# Fitting a nanobody to a nucleotidyl transferase domain

This site poses a problem of mixed chemistry. A helix presents leucine and isoleucine side chains beside a serine, while a nearby strand offers backbone hydrogen bonds close to acidic residues. A binder has to cover the greasy surface without leaving buried polar groups unpaired.

The target is a polymerase nucleotidyl transferase domain-containing protein from Bacillota, and the binder is a 115-residue nanobody. All structures and binding changes here are computed predictions, not measurements.

Target sequence: MLIDEIASAVLKIISKYSIKKVTLFGSRADGTNYDDSDIDLIMEFNKPVSLITLSMVQIDLEDMLGVKVDVIHGPVMPGDMIEIRKEVVLYAA

Starting nanobody: QLQLVESGGGLVQAGGSMRLSCAASRNIENYELGWHRQAPGKQRELVAKIEDGTPTYADSVKGRFTISRDNTKNTVYLQMNSLKVEDTAVYYCAALREYGGRLYWGQGTQVTVSS

Predicted structure:
Amino acid sequence: MLIDEIASAVLKIISKYSIKKVTLFGSRADGTNYDDSDIDLIMEFNKPVSLITLSMVQIDLEDMLGVKVDVIHGPVMPGDMIEIRKEVVLYAA
Amino acid sequence: QLQLVESGGGLVQAGGSMRLSCAASRNIENYELGWHRQAPGKQRELVAKIEDGTPTYADSVKGRFTISRDNTKNTVYLQMNSLKVEDTAVYYCAALREYGGRLYWGQGTQVTVSS
């Protein structure tokens, strides 16, 4: 799976969920991924979102991409325990 | 890291009751908590969530299911009454920290409602 395929799936849901920014991180961003690796995304929204919205974003992307998608409601906080070595911006409004 | 472990699922006759539990590995006080379910061949759907003591329910379970939490035990519950065959699914616990962060999921517990 190419990064462009991930970006295309993300673009299909931008307006549905009022997404402001999507950043890819983790193994798929630094090229250490396997074919079945999770897709790790940080998302910022035009307004704060709840569990409902974030879960639906994950579910929609997983349905389109066929692998597990982990979405972090950005910005990243120190308590999130996330190490980012490389990141790729997939979308920014 | 937050780990979530569901329990309490199993086989129950239609019209019966069942209580699911979700034990969290850390304090859940500042988390929005929820239950989702996935029936065979269907997309995972929200069942219930609780944020700041305020519950929200899917229309299909409203009046029959009750979400609650016990912060001293780091546990969220789903009380399911008047169960129907269409409630058959794998039930997943979910947690989201209030000011953003990672959405955490449990591995799920099977609920089977027989007629």

Numbering is sequential along each chain and follows no antibody scheme. Each round makes substitutions in the baseline, the best binder so far.

## CDR3 along the target strand

Problem 1. Can R to Y at position 102 be regarded as beneficial for engaging the target?

Solution. No, it is predicted to be detrimental. In CDR3, R102 forms a salt bridge with target D70 and rests against target I72. The tyrosine variant has no reliable pose, plausibly because a neutral ring cannot replace the charge pairing.

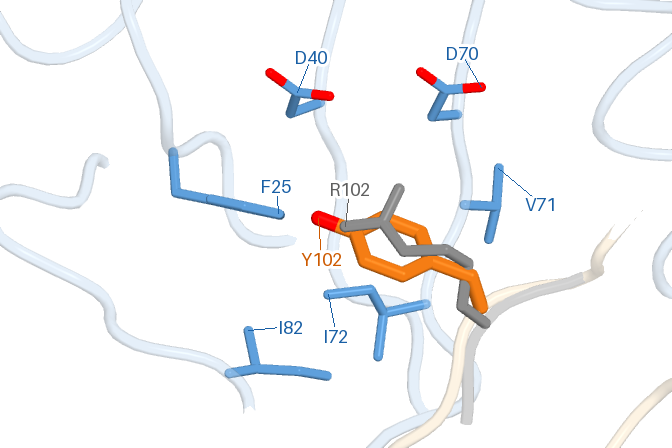
R to Y at position 102 near target D70 and I72, with the old side chain gray, the new one orange and target residues blue. Here and below, any dashes link polar atoms that lie close in one sampled model; a bond that most other predictions lack is treated as absent in the text.

Problem 2. Hypothetically, would G to S at position 100 make binding worse or better?

Solution. Worse, by prediction. Binder G100 only grazes target H73, and the serine variant cannot be placed confidently, so the contacts leave this loss unexplained.

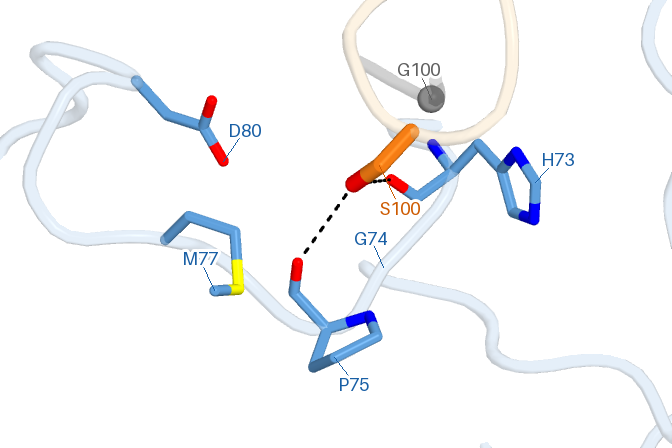
G to S at position 100, near target H73 and P75.

Problem 3. Is the variant with G to I at position 101 likely to gain or lose affinity?

Solution. It is expected to lose a great deal. Binder G101 makes a backbone-to-backbone hydrogen bond with target H73, whereas isoleucine yields no dependable pose. A branched side chain may disfavor the loop shape that this bond needs.

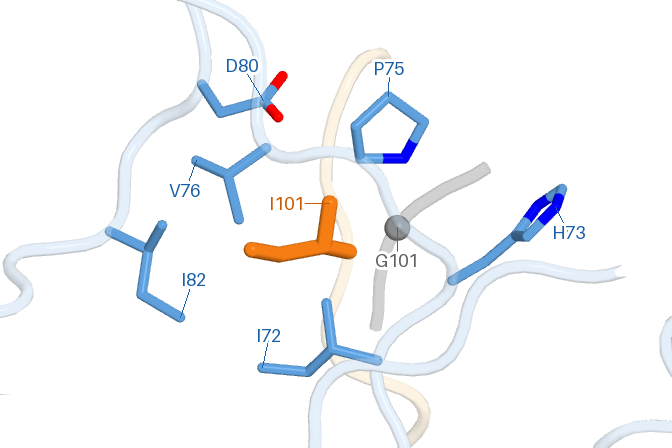
G to I at position 101, near target I72, H73 and D80.

Problem 4. Does the variant with R to Q at position 102 lose affinity?

Solution. Yes, predicted affinity falls sharply, and no convincing pose remains. Glutamine is polar but cannot form arginine's salt bridge with target D70. Two unlike neutral replacements both lose, which suggests that the charge matters.

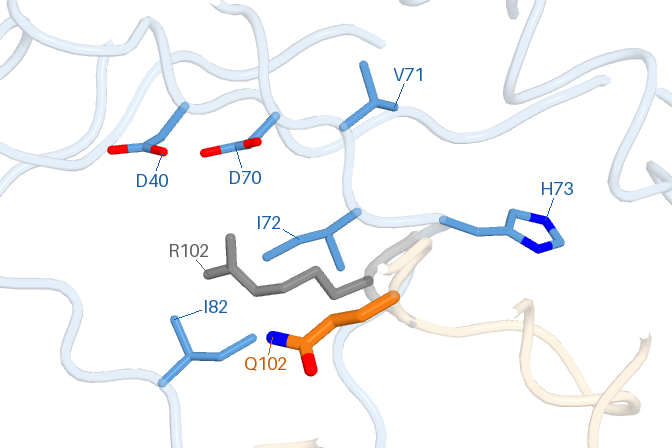
R to Q at position 102, near target D70 and I72.

## CDR2 at the target helix

Problem 5. Is K to T at position 49 likely to hurt the interaction?

Solution. No, it is predicted to help. Both lysine and threonine at this CDR2 position lie against I52 of the target helix. Threonine may keep that contact without holding a charge near a nonpolar surface. T49 joins the baseline.

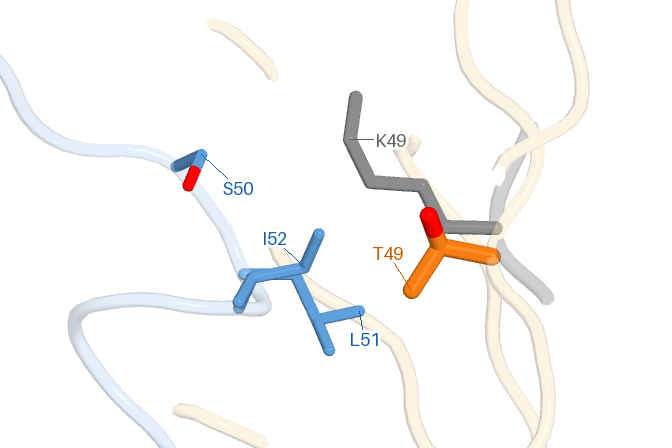
K to T at position 49, beside target I52.

## CDR3 across strand and helix

Problem 6. With T49 in place, can G to S at position 100 be regarded as beneficial?

Solution. No, it is again computed to be detrimental. Where glycine merely brushes target H73, serine now hydrogen-bonds to that residue's backbone. The bond may not repay the cost of shedding water or restricting the loop.

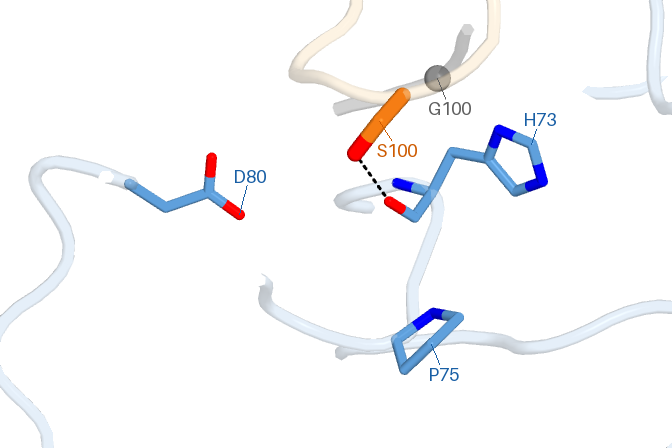
G to S at position 100, with target H73, P75 and D80.

Problem 7. Would G to W at position 101 make binding worse or better?

Solution. Far worse, in the prediction. Glycine's backbone pairing with target H73 gives way to an uncertain pose. As with isoleucine, the loop may struggle to hold its shape with the added side chain.

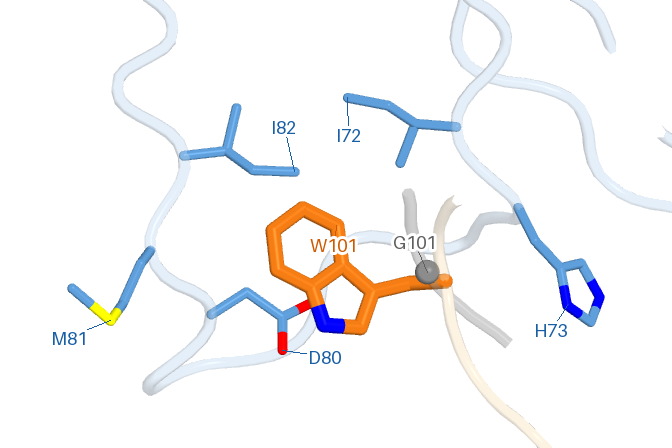
G to W at position 101, near target H73, D80 and I82.

Problem 8. Is a variant combining L to V at position 96 with G to P at position 101 likely to gain or lose affinity?

Solution. A large loss is predicted, with no trustworthy pose. Binder L96 covers target L51 and L54, which the shorter valine may not reach. Proline stiffens the loop and lacks an amide hydrogen, potentially disrupting the pairing with target H73. The two effects cannot be separated.

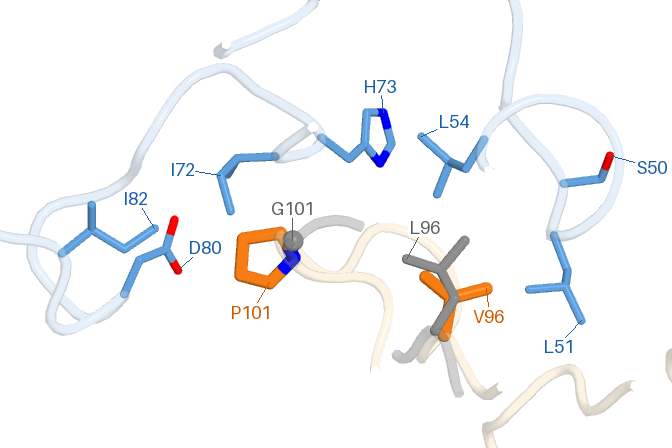
L to V at position 96 and G to P at position 101, near target L51, L54 and H73.

Problem 9. Does the variant with L to H at position 103 lose affinity?

Solution. Yes, the modelled loss is large. Binder L103 nestles against target L51, L54 and S55, while the histidine variant finds no reliable placement. A polar ring probably suits this mostly greasy patch poorly.

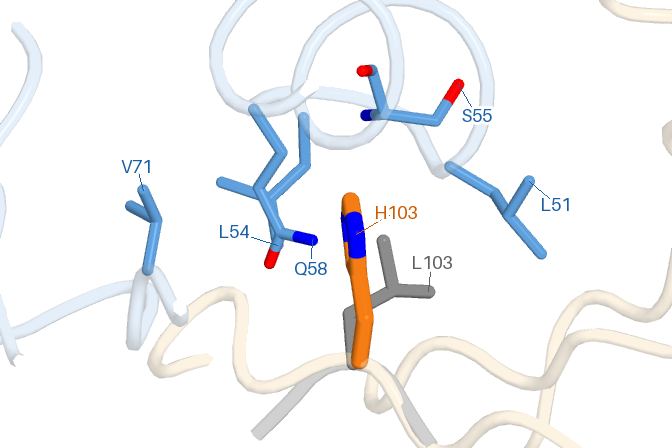
L to H at position 103, laid onto the earlier design's pose beside target L51, L54 and S55.

Problem 10. Is A to S at position 94 likely to hurt the interaction?

Solution. No, it is expected to help, and S94 enters the baseline. Binder A94 sits against target L51, whereas serine makes only glancing contact. The contacts do not explain the gain.

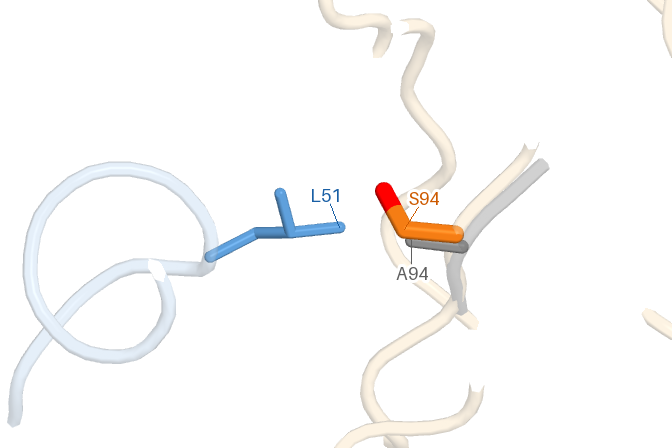
A to S at position 94, beside target L51.

## CDR1 and CDR3

Problem 11. Can E to M at position 32, together with G to H at position 101, be regarded as beneficial?

Solution. No, the pair is predicted to be detrimental. In CDR1, methionine still touches target L51 but loses glutamate's hydrogen bond to that backbone and its contact with target S50. Binder H101 keeps the backbone pairing, adds hydrogen bonds to target H73 and D80, and lies against target I72, D80 and I82.

Elsewhere, binder Q43 and G100 gain hydrogen bonds to target D60 and H73 respectively, but binder R97 loses its salt bridge with target D80. The losses may outweigh the additions, though neither substitution can be blamed alone.

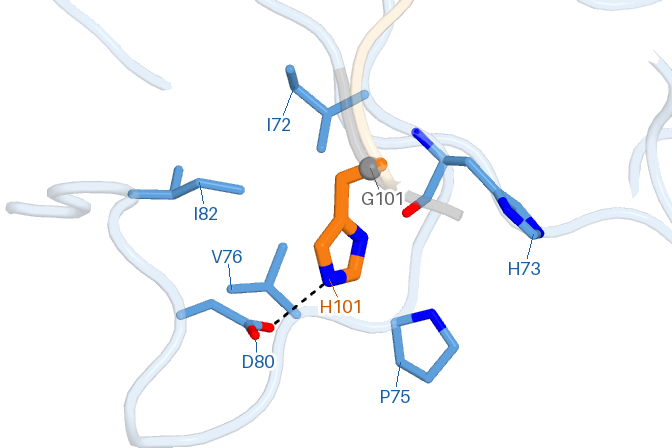
G to H at position 101, near target I72, H73, D80 and I82.

Problem 12. Would L to I at position 96 make binding worse or better?

Solution. Worse, as modelled. Isoleucine preserves the contacts with target L51 and L54, and binder H36 gains packing against target S55. However, the salt bridge from binder R97 to target D80 disappears, perhaps because branching nearer the backbone shifts the loop.

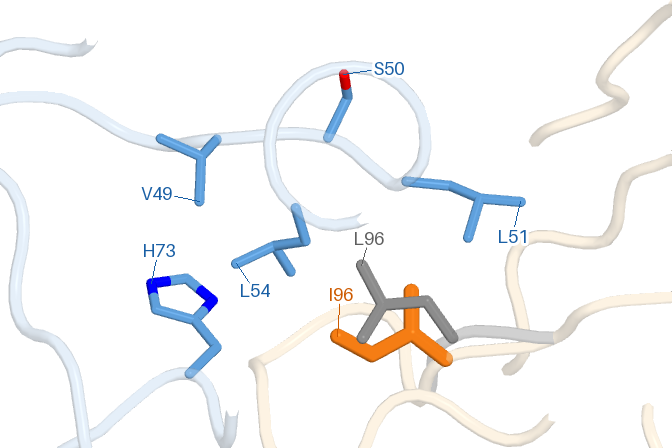
L to I at position 96, beside target L51 and L54.

Problem 13. Is a variant with L to I at position 33 and L to S at position 103 likely to gain or lose affinity?

Solution. It is expected to lose heavily, and its pose is unresolved. Binder L33 hardly reaches target L51, whereas L103 covers target L51, L54 and S55. Losing that cover is the likelier cause, in line with round 9, although this pair does not isolate it.

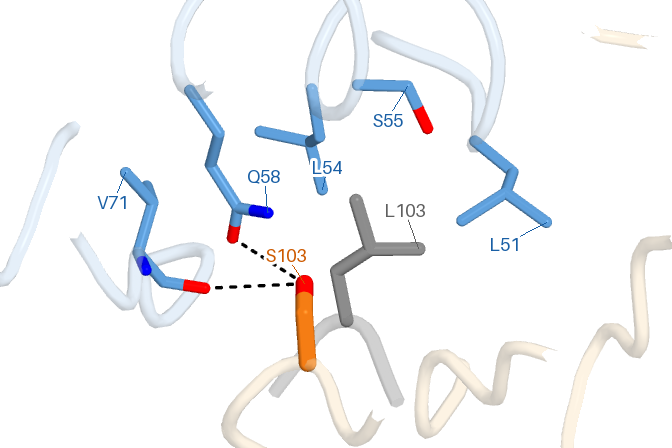
L to S at position 103, near target L51, L54 and S55.

Problem 14. Does the variant with G to V at position 34 lose affinity?

Solution. Yes, computed affinity drops steeply. In CDR1, G34 just skims target L51, and valine leaves no credible pose. Glycine may supply the space that this target leucine needs.

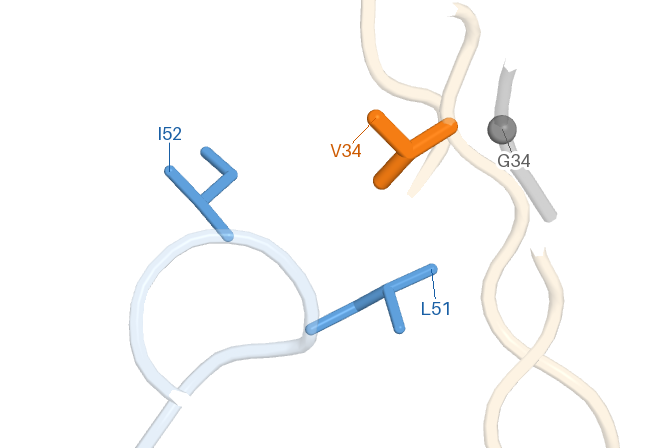
G to V at position 34, near target L51 and I52.

Problem 15. Is S to I at position 94 likely to hurt the interaction?

Solution. Yes, it is predicted to hurt badly. Isoleucine meets target L51 more fully than serine does, but binder L103 loses its packing with that leucine, as does binder W105 with target S55. The extra bulk seems to displace useful neighbors.

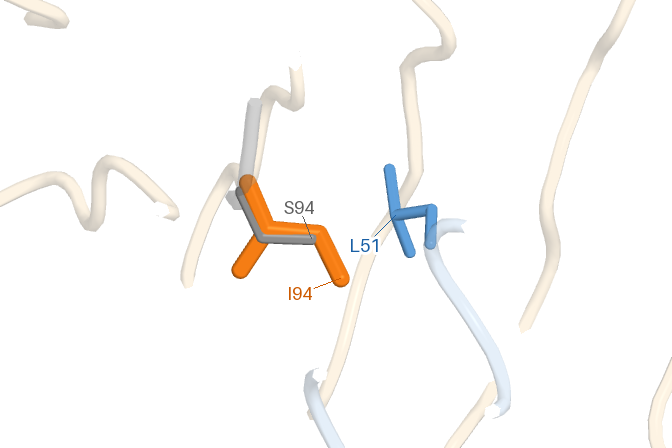
S to I at position 94, beside target L51.

Problem 16. Can E to H at position 32, together with L to H at position 33, be regarded as beneficial?

Solution. Yes, the pair is predicted to be beneficial and joins the baseline. Binder H32 stays against target L51 but gives up the bond to its backbone and the contact with target S50. Binder H33, like the leucine before it, scarcely meets target L51.

Binder E51 now hydrogen-bonds to the backbone of target L51, and binder L96 reaches target V49, while binder R102 leaves target I72. Handing the backbone bond to another partner may help, but neither histidine can take the credit alone.

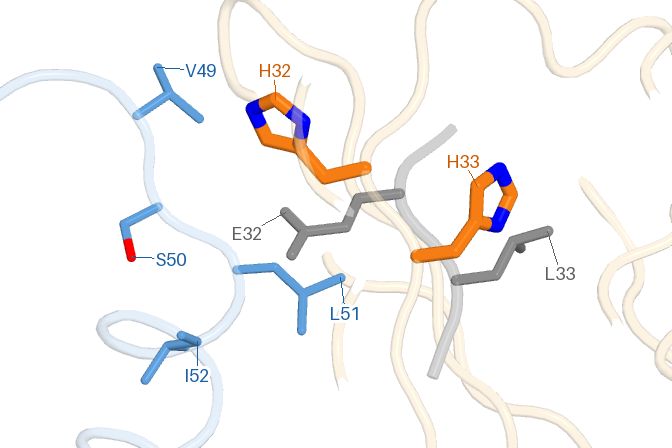
E to H at position 32 and L to H at position 33, near target V49, S50 and L51.

## The whole interface

The best design carries K to T at position 49, A to S at position 94, E to H at position 32 and L to H at position 33. It is predicted to be far better than the start, with moderate confidence in its interface.

Final nanobody: QLQLVESGGGLVQAGGSMRLSCAASRNIENYHHGWHRQAPGKQRELVATIEDGTPTYADSVKGRFTISRDNTKNTVYLQMNSLKVEDTAVYYCSALREYGGRLYWGQGTQVTVSS

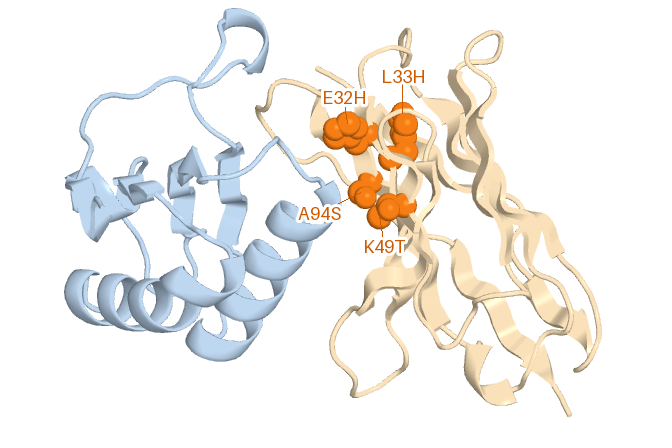
The final complex, with the target pale blue, the binder pale orange and side chains that differ from the start as orange spheres.

The predictions favor a binder built around target L51 and its helix. Binder leucines at 96 and 103 supply nonpolar cover, while glycine at 34 and serine at 94 appear to leave room. Threonine is preferred to lysine at 49, and histidines at 32 and 33 are favored as a pair, with binder E51 bonding to the target backbone. In the framework, H36 and W105 meet target S55, L46 meets target I52, and Q43 and R44 meet target I59, though no round tests these positions.

Along the target strand, the predictions favor binder glycines at 100 and 101, the latter pairing with the backbone of target H73. They also favor arginine at 102, although its salt bridge is not among the final design's main contacts. They disfavor neutral replacements at 102, polar residues at 103, isoleucine at 96 and added bulk at 34, 94 or 101, even where that bulk creates new contacts.